# Variants of an antibody Fv against a bacterial BrnT family toxin

Target, a BrnT family toxin: METYEVIEVIENKPRFQWKESGYKLGEDVYAAFGKTNIGRLLSIFFVYTQDRRAIIVSARDMSDKERKKYVR

Starting antibody Fv: VH: EVQLVQSGAEVKKPGESLKISCKGSGYIFTDIEIGWVRQMPGKGLEWMGMINPDDSATRYSPSFQGQVTISADKSITTAYLQWSSLKASDTAMYYCARIEFIFVVAILDPWGQGTLVTVSS VL: DIVMTQTPLSSPVTLGQPASISCRSSQSFVGMMGIMGLSWLQQRPGQPPRLLIYKASDRASGVPDRFSGSGAGTDFTLKISRVEAEDVGVYYCMQGVQPTLTFGGGTKVEIK

Computed backbone of the complex, before any changes:
Amino acid sequence: METYEVIEVIENKPRFQWKESGYKLGEDVYAAFGKTNIGRLLSIFFVYTQDRRAIIVSARDMSDKERKKYVR
Amino acid sequence: EVQLVQSGAEVKKPGESLKISCKGSGYIFTDIEIGWVRQMPGKGLEWMGMINPDDSATRYSPSFQGQVTISADKSITTAYLQWSSLKASDTAMYYCARIEFIFVVAILDPWGQGTLVTVSS
Amino acid sequence: DIVMTQTPLSSPVTLGQPASISCRSSQSFVGMMGIMGLSWLQQRPGQPPRLLIYKASDRASGVPDRFSGSGAGTDFTLKISRVEAEDVGVYYCMQGVQPTLTFGGGTKVEIK
Repeated sequence: METYEVIEVIENKPRFQWKESGYKLGEDVYAAFGKTNIGRLLSIFFVYTQDRRAIIVSARDMSDKERKKYVR
Repeated sequence: EVQLVQSGAEVKKPGESLKISCKGSGYIFTDIEIGWVRQMPGKGLEWMGMINPDDSATRYSPSFQGQVTISADKSITTAYLQWSSLKASDTAMYYCARIEFIFVVAILDPWGQGTLVTVSS
Repeated sequence: DIVMTQTPLSSPVTLGQPASISCRSSQSFVGMMGIMGLSWLQQRPGQPPRLLIYKASDRASGVPDRFSGSGAGTDFTLKISRVEAEDVGVYYCMQGVQPTLTFGGGTKVEIK
């Protein structure tokens, strides 16, 4: 998983979703589901901090379930 | 058309339990979070919390943590708001709303029609 | 929590005249991508709230162009250029930038 692929997904209008409360109040975990420029489908998980930064926790290829939901 | 249809009005006595529902249609239920909002008679809007219906993860407003239970049954595209023991101060209109996230910014659209809960002895 | 303060509490307006509603937040909330998480909701008598404006200035689908939103930082305004009878109701601002959403206290628009 390359850093440029994460950036491409964020720039290609991904679908955002809230996932869970974080360790700190107001620093929850969110997901971005989208595709790279060449069409690789990624799930990106990040924390949004109180000082308004997105910290990538993990990034991976979409699961089969996630792909079926995304490509419909 | 995206719709949220809530269960009908309830008249209850203090100490009784209650579970009200919000059924979503016209979209993929597990893709979009559902929130709950209280409006006491003649008052403004209060955020209660939300659920991610895909995995049932919940986030409560601090004022409502431990006071209500938010849940969902994705097999019937329905979210729930539940009290184990109602109080007279729970008398209010309760709305569900779909939460669209633009990045991390929440937008509430559409809203359900509301469920009036009246708790009196 | 971000406190949202609305003024005025009540706005009696002659039909066809403008109305202006102010919302002030206790914290600035311009996001990383420049997204202002300020929404305006309309609640007509006996009806649920309805989204009018999101991202401070974007009209929701089906909202007439006599409604406009403006502002940035902590100060936001909803304007109705020419009030119609169907605009009677309570208007709320709402911040969606933090996971605990908060609403303004509401402004009642009524025909005098």

In the starting model, heavy-chain E33, M50, N52, A57, R59 and F101 surrounded target W18. The heavy-chain CDR-H3 loop covered an aromatic patch formed by target F16, Y30, F46 and Y48. Heavy-chain D31 and D54 formed salt bridges with a basic region comprising target R15, K65 and K69, and the light-chain CDR-L1 backbone was hydrogen-bonded to target R52.

Nothing was assayed, so all structures and effects on binding are computed predictions. Residues are numbered sequentially along each chain.

## Heavy-chain T58M

Heavy-chain T58M was predicted to be neutral. Threonine and methionine at this CDR-H2 position both only grazed target W18 and S21, so the longer side chain apparently found nothing more to bury. The starting Fv remained the best design so far.

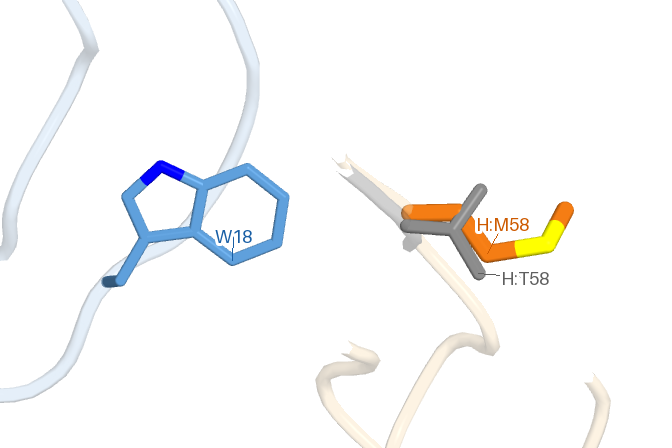
Heavy-chain T58M near target W18, with the old side chain in gray, the new one in orange and the target in blue. These views use one predicted model apiece and draw its polar contacts as dashes; a bond that most other predictions lack is treated as absent in the text.

## Heavy-chain A57V

Heavy-chain A57V was predicted to be deleterious. Alanine had rested against target W18, whereas the valine variant could not be placed reliably on the target. A branched side chain may have been too bulky for the space beside the indole ring.

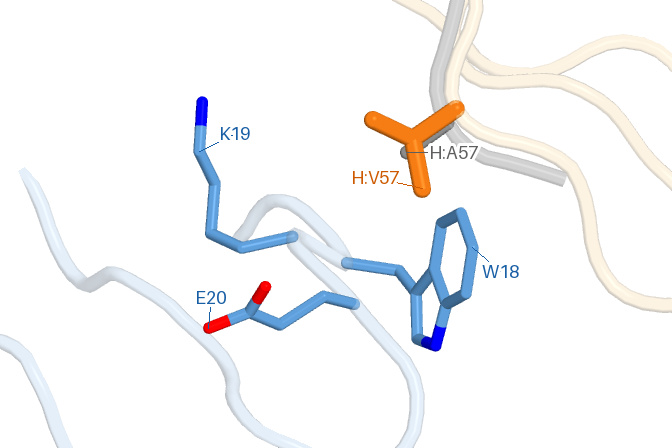
Heavy-chain A57V with target W18, K19 and E20.

## Heavy-chain E33D

Computed binding went down with heavy-chain E33D. The CDR-H1 glutamate had lain against target Q17 and W18 and hydrogen-bonded to the W18 backbone; with aspartate, the modelled complex was uncertain. Aspartate keeps the charge but is one methylene shorter, suggesting that reach mattered here.

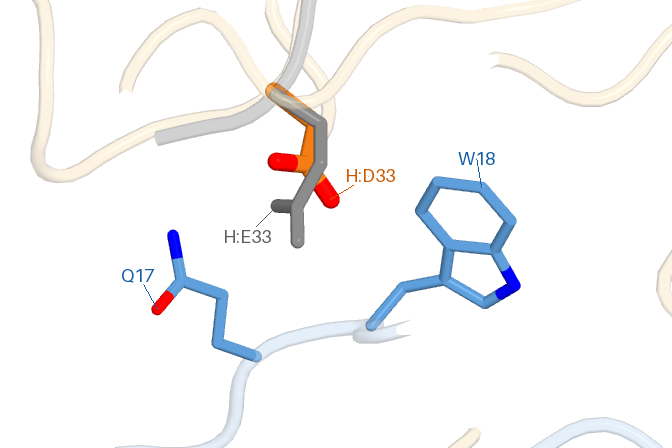
Heavy-chain E33D beside target Q17 and W18.

## Light-chain S28T

Light-chain S28T was predicted to be harmless, but was not kept. Both residues bonded to target R52 through the backbone, an interaction that need not depend on the side chain. The nearby bond from light-chain V30 to target R52 disappeared without evident cost.

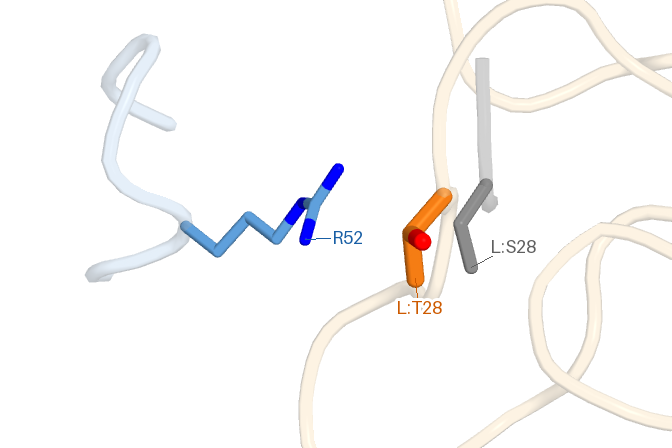
Light-chain S28T and target R52.

## Heavy-chain F101W + light-chain S28R + F29P

Heavy-chain F101W + light-chain S28R + F29P left computed binding about unchanged and was not carried forward. Tryptophan met target F16, W18 and Y30, as phenylalanine had. Light-chain R28 traded a backbone bond to target R52 for a close approach of like charges, and P29 lost a marginal contact with that arginine.

Heavy-chain F103 lost contact with target F46 and Y48, while light-chain M32 engaged both. Gains and losses may have cancelled.

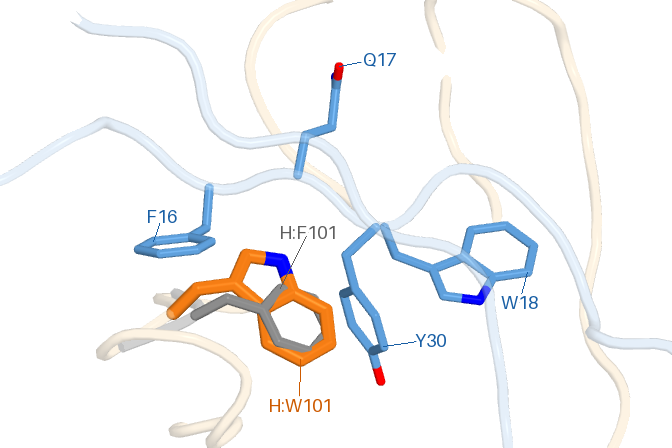
Heavy-chain F101W among target F16, Q17, W18 and Y30.

## Heavy-chain I28D

Heavy-chain I28D was predicted to be neutral and was not retained. Isoleucine had leaned on target R72, whereas aspartate only brushed target K69 and formed no salt bridge. Heavy-chain D31 also lost its bridge to target R15, so the extra acid brought no added charge pairing.

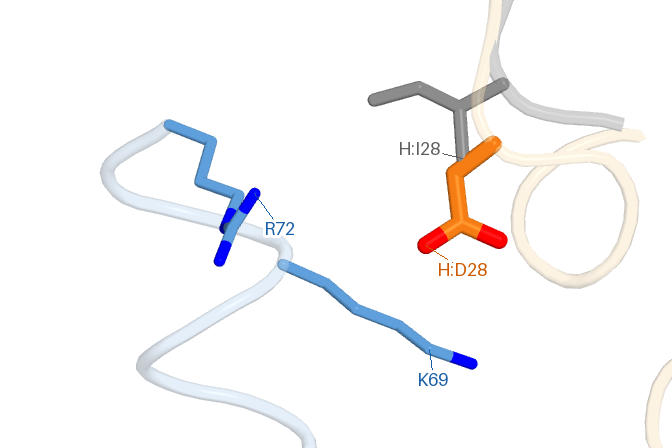
Heavy-chain I28D with target K69 and R72.

## Heavy-chain N52L

The heavy-chain N52L variant was a poorer predicted binder. Asparagine in CDR-H2 had both contacted target W18 and hydrogen-bonded to its backbone, and the variant gave no dependable binding geometry. Leucine is of similar size but lacks the amide, so loss of that bond was a plausible cause.

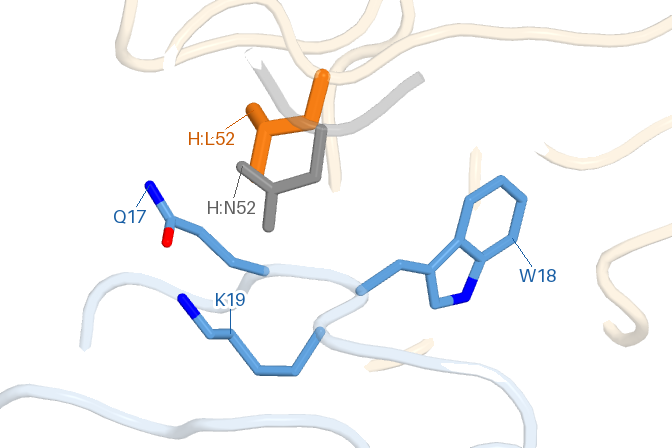
Heavy-chain N52L near target Q17, W18 and K19.

## Heavy-chain A57I + F103V + light-chain V30W

Heavy-chain A57I + F103V + light-chain V30W was predicted to be harmful. The original residues had engaged target W18, the aromatic patch and R52, respectively, and the new arrangement was too uncertain to interpret. Crowding at heavy-chain position 57 would agree with the A57V result, but the replacements could not be separated.

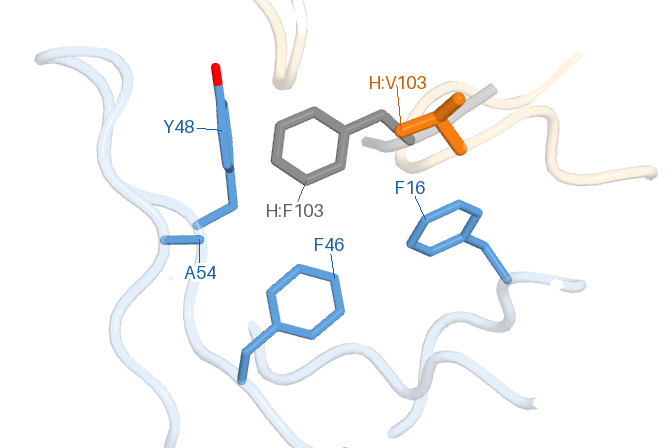
Heavy-chain F103V with target F16, F46, Y48 and A54.

## Heavy-chain T58W + light-chain S28E + G31M

Computed binding stayed about level with heavy-chain T58W + light-chain S28E + G31M, which was not kept. Even tryptophan at heavy-chain position 58 only skimmed target W18 and S21. Light-chain E28 lost the backbone bond to target R52 without gaining a salt bridge, and M31 lost glycine's faint contacts. These positions appeared peripheral.

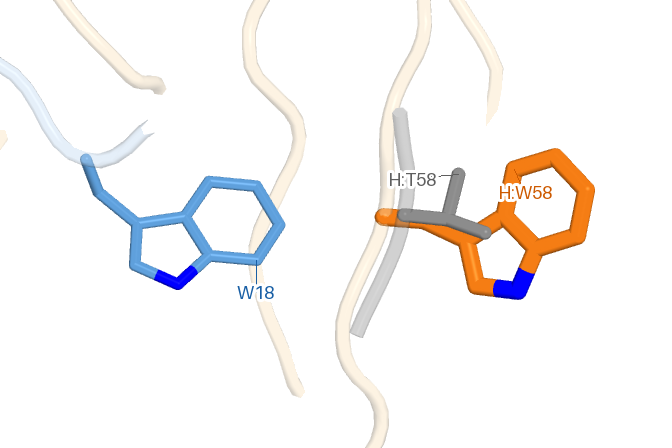
Heavy-chain T58W near target W18.

## Heavy-chain M50V + light-chain S28R + G31A

Heavy-chain M50V + light-chain S28R + G31A was expected to hurt, and no reliable complex emerged. Heavy-chain M50 had pressed against target W18, which the shorter valine might not reach. Both light-chain positions, near target R52, had tolerated change in other combinations, making M50V the likeliest cause, although no variant isolated it. The starting Fv was still the best design so far.

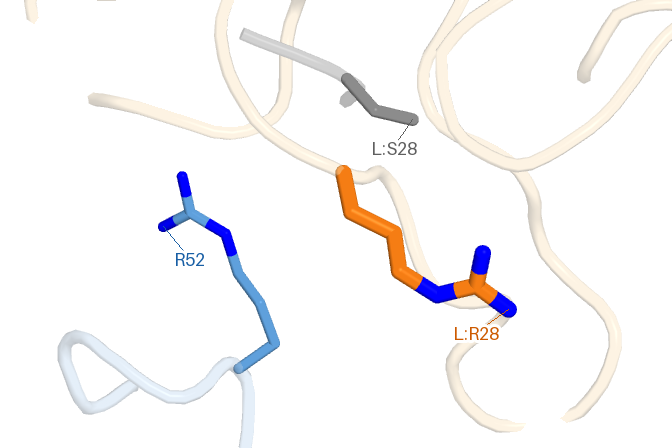
Light-chain S28R beside target R52.

## Heavy-chain F103Y

Heavy-chain F103Y was predicted to be beneficial, and this variant became the best design so far. Phenylalanine had contacted target F16, F46 and Y48. Tyrosine kept F16, lay against target I10, K13 and P14, and hydrogen-bonded to the backbones of I10 and K13.

Light-chain M32 meanwhile contacted target F16 and F46 and made a backbone hydrogen bond with Y48. The added hydroxyl probably anchored the ring at a new polar site while the light chain helped cover the aromatic patch.

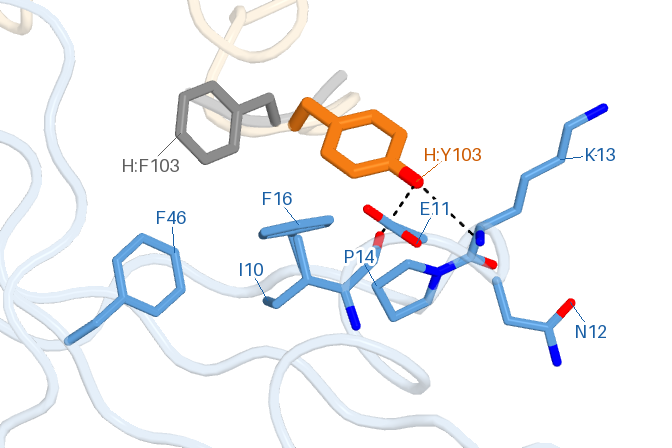
Heavy-chain F103Y with target residues I10 to P14, F16 and F46.

## Heavy-chain N52S + A57Y + Y103H

Computed binding went down sharply with heavy-chain N52S + A57Y + Y103H, and the Fv's placement became uncertain. Serine and histidine are shorter than the residues that had bonded to the target backbone at W18, I10 and K13, while tyrosine added bulk beside W18. Any of these changes could have contributed.

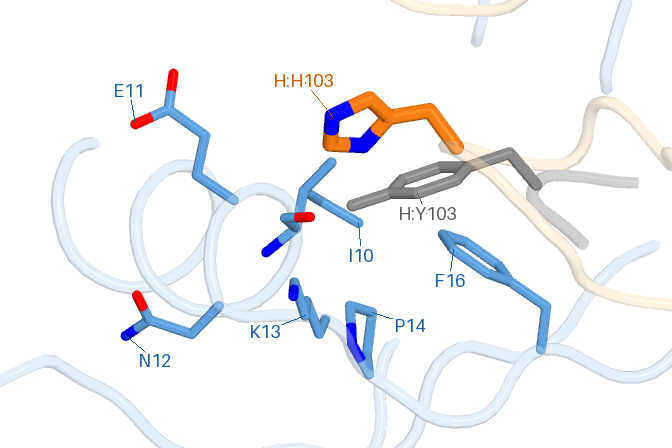
Heavy-chain Y103H with target residues I10 to P14 and F16.

## Heavy-chain Y103G

Heavy-chain Y103G was predicted to be deleterious. Glycine retained only a glancing contact with target F16, giving up tyrosine's hydrogen bonds and packing around target I10, K13 and P14. This supported a direct role for the side chain, although glycine may also have loosened the loop.

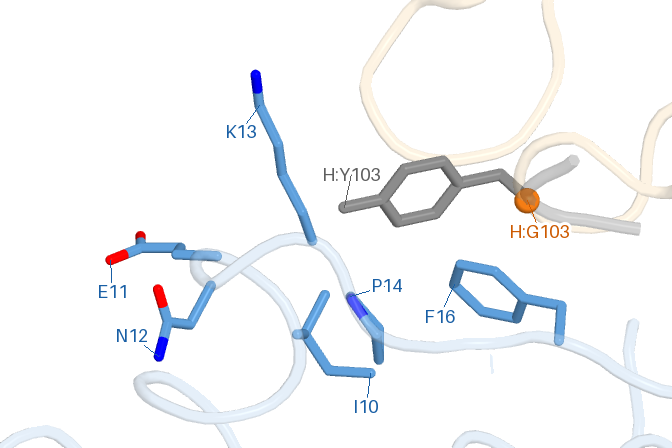
Heavy-chain Y103G near target I10, K13, P14 and F16.

## Heavy-chain V104P

Heavy-chain V104P gave a far better predicted binder and was carried forward with F103Y. Proline kept valine's contacts with target Y30, F46 and Y48, but not F16. Light-chain V30 gained a backbone bond to target Y48, and light-chain M32 exchanged target F16 for A54.

These modest shifts did not explain so large an effect. Proline restricts backbone rotation and may have held CDR-H3 in a shape suited to the aromatic patch.

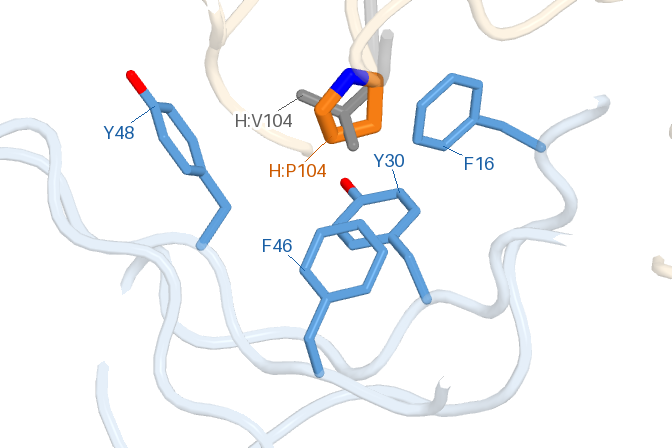
Heavy-chain V104P among target F16, Y30, F46 and Y48.

## Heavy-chain I28D on the F103Y + V104P background

In this background, heavy-chain I28D was predicted to be harmful. Aspartate replaced isoleucine's packing against target R72 with a salt bridge, and heavy-chain T30 gained a hydrogen bond to target K69. Light-chain V30, however, lost its bond to target Y48. The contacts gave no clear reason for the decline, but a new salt bridge evidently did not ensure improvement.

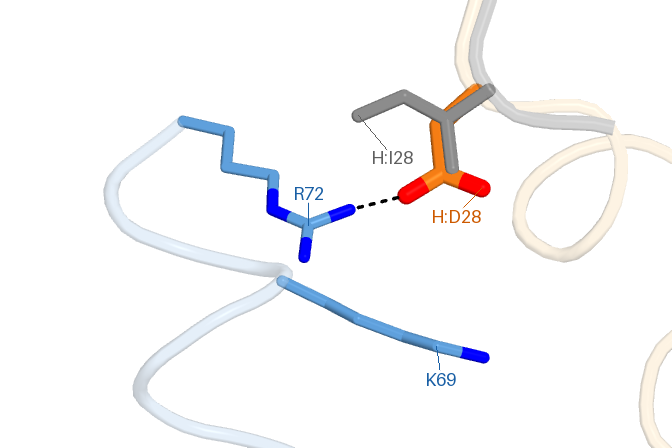
Heavy-chain I28D beside target K69 and R72.

## Heavy-chain I28D + I32F + light-chain F29L

Computed binding went up with heavy-chain I28D + I32F + light-chain F29L, and all three replacements entered the best design so far. Heavy-chain D28 now formed the salt bridge while preserving packing against target R72. Heavy-chain position 32 made no persistent target contact before or after. Light-chain L29 came just within reach of target R52, and light-chain S28 regained its backbone bond to that residue.

Because I28D alone had been predicted to hurt, one or both companions probably mattered, perhaps by adjusting loop shape.

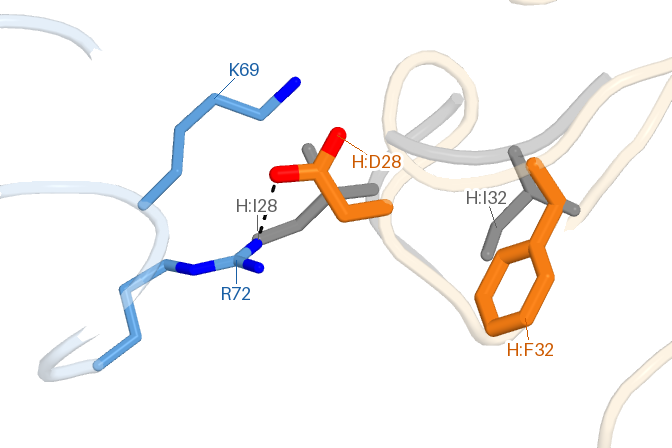
Heavy-chain I28D + I32F with target K69 and R72.

## Heavy-chain D31T + N52D + light-chain V30L

Heavy-chain D31T + N52D + light-chain V30L was predicted to be strongly deleterious. Heavy-chain D31 had formed salt bridges with target R15, K69 and R72, whereas threonine made only a backbone bond to R15. Heavy-chain D52 paired with target K69 but abandoned asparagine's hold on W18. Light-chain L30 kept the backbone bond to target R52 and added packing, so the heavy-chain losses were the more plausible causes.

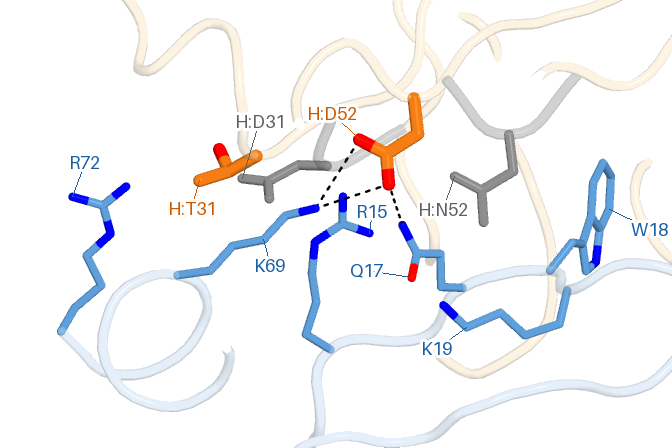
Heavy-chain D31T + N52D with target R15, W18, K69 and R72.

## Heavy-chain P104T

The heavy-chain P104T variant was a far poorer predicted binder, so proline stayed. Threonine still met target Y30, F46 and Y48 but lost F16, which proline reached in this background. Neighbouring heavy-chain Y103 also lost its bond to the target K13 backbone. With valine and threonine both inferior, proline's value seemed to lie in organizing the loop.

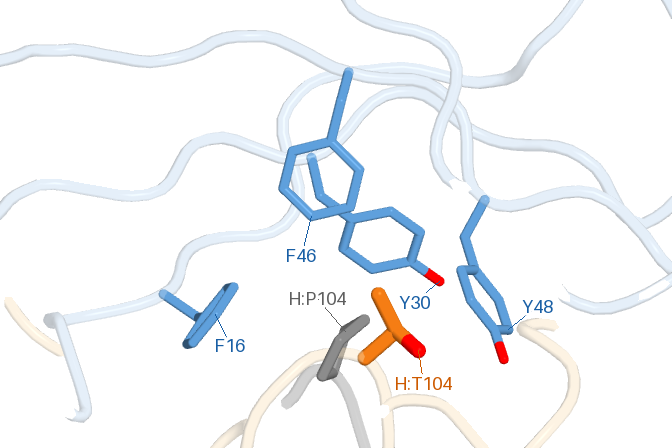
Heavy-chain P104T among target F16, Y30, F46 and Y48.

## Heavy-chain I28D + I32F + F103Y + V104P + light-chain F29L

The best design overall combined these five replacements. It was a far better predicted binder than the starting Fv, and its interface was modelled with confidence.

Final sequence: VH: EVQLVQSGAEVKKPGESLKISCKGSGYDFTDFEIGWVRQMPGKGLEWMGMINPDDSATRYSPSFQGQVTISADKSITTAYLQWSSLKASDTAMYYCARIEFIYPVAILDPWGQGTLVTVSS VL: DIVMTQTPLSSPVTLGQPASISCRSSQSLVGMMGIMGLSWLQQRPGQPPRLLIYKASDRASGVPDRFSGSGAGTDFTLKISRVEAEDVGVYYCMQGVQPTLTFGGGTKVEIK

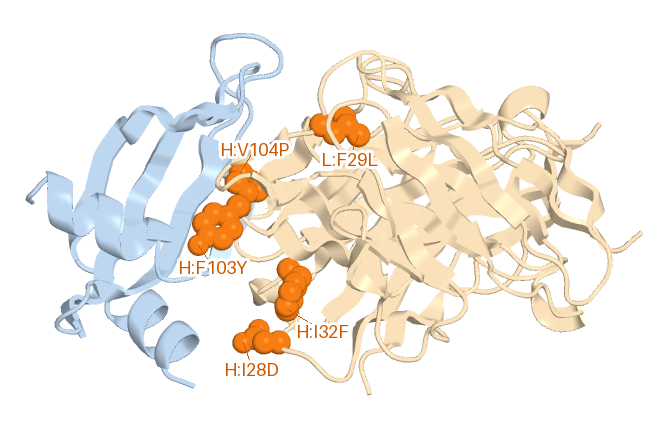
The whole final complex, with the target in pale blue, the Fv in pale orange and side chains that differ from the start as orange spheres.

## What the predictions favored

At the target's aromatic patch, the predictions favored an aromatic residue at heavy-chain position 101, tyrosine at 103 to reach the target backbone at I10 and K13, and proline at 104. Around target W18, they favored heavy-chain E33 and N52 as hydrogen-bonding partners for the backbone, a small A57 and probably the long M50. The target's basic region was matched by acidic heavy-chain D31 and D54, although D54 was never varied. Heavy-chain D28 was favored only together with heavy-chain I32F and light-chain F29L.

Heavy-chain position 58 and light-chain position 28 accepted varied side chains without predicted gain. The predictions argued against shortening heavy-chain E33, removing the amide of N52, enlarging A57, or giving up Y103, P104 or, less certainly, the charge of D31.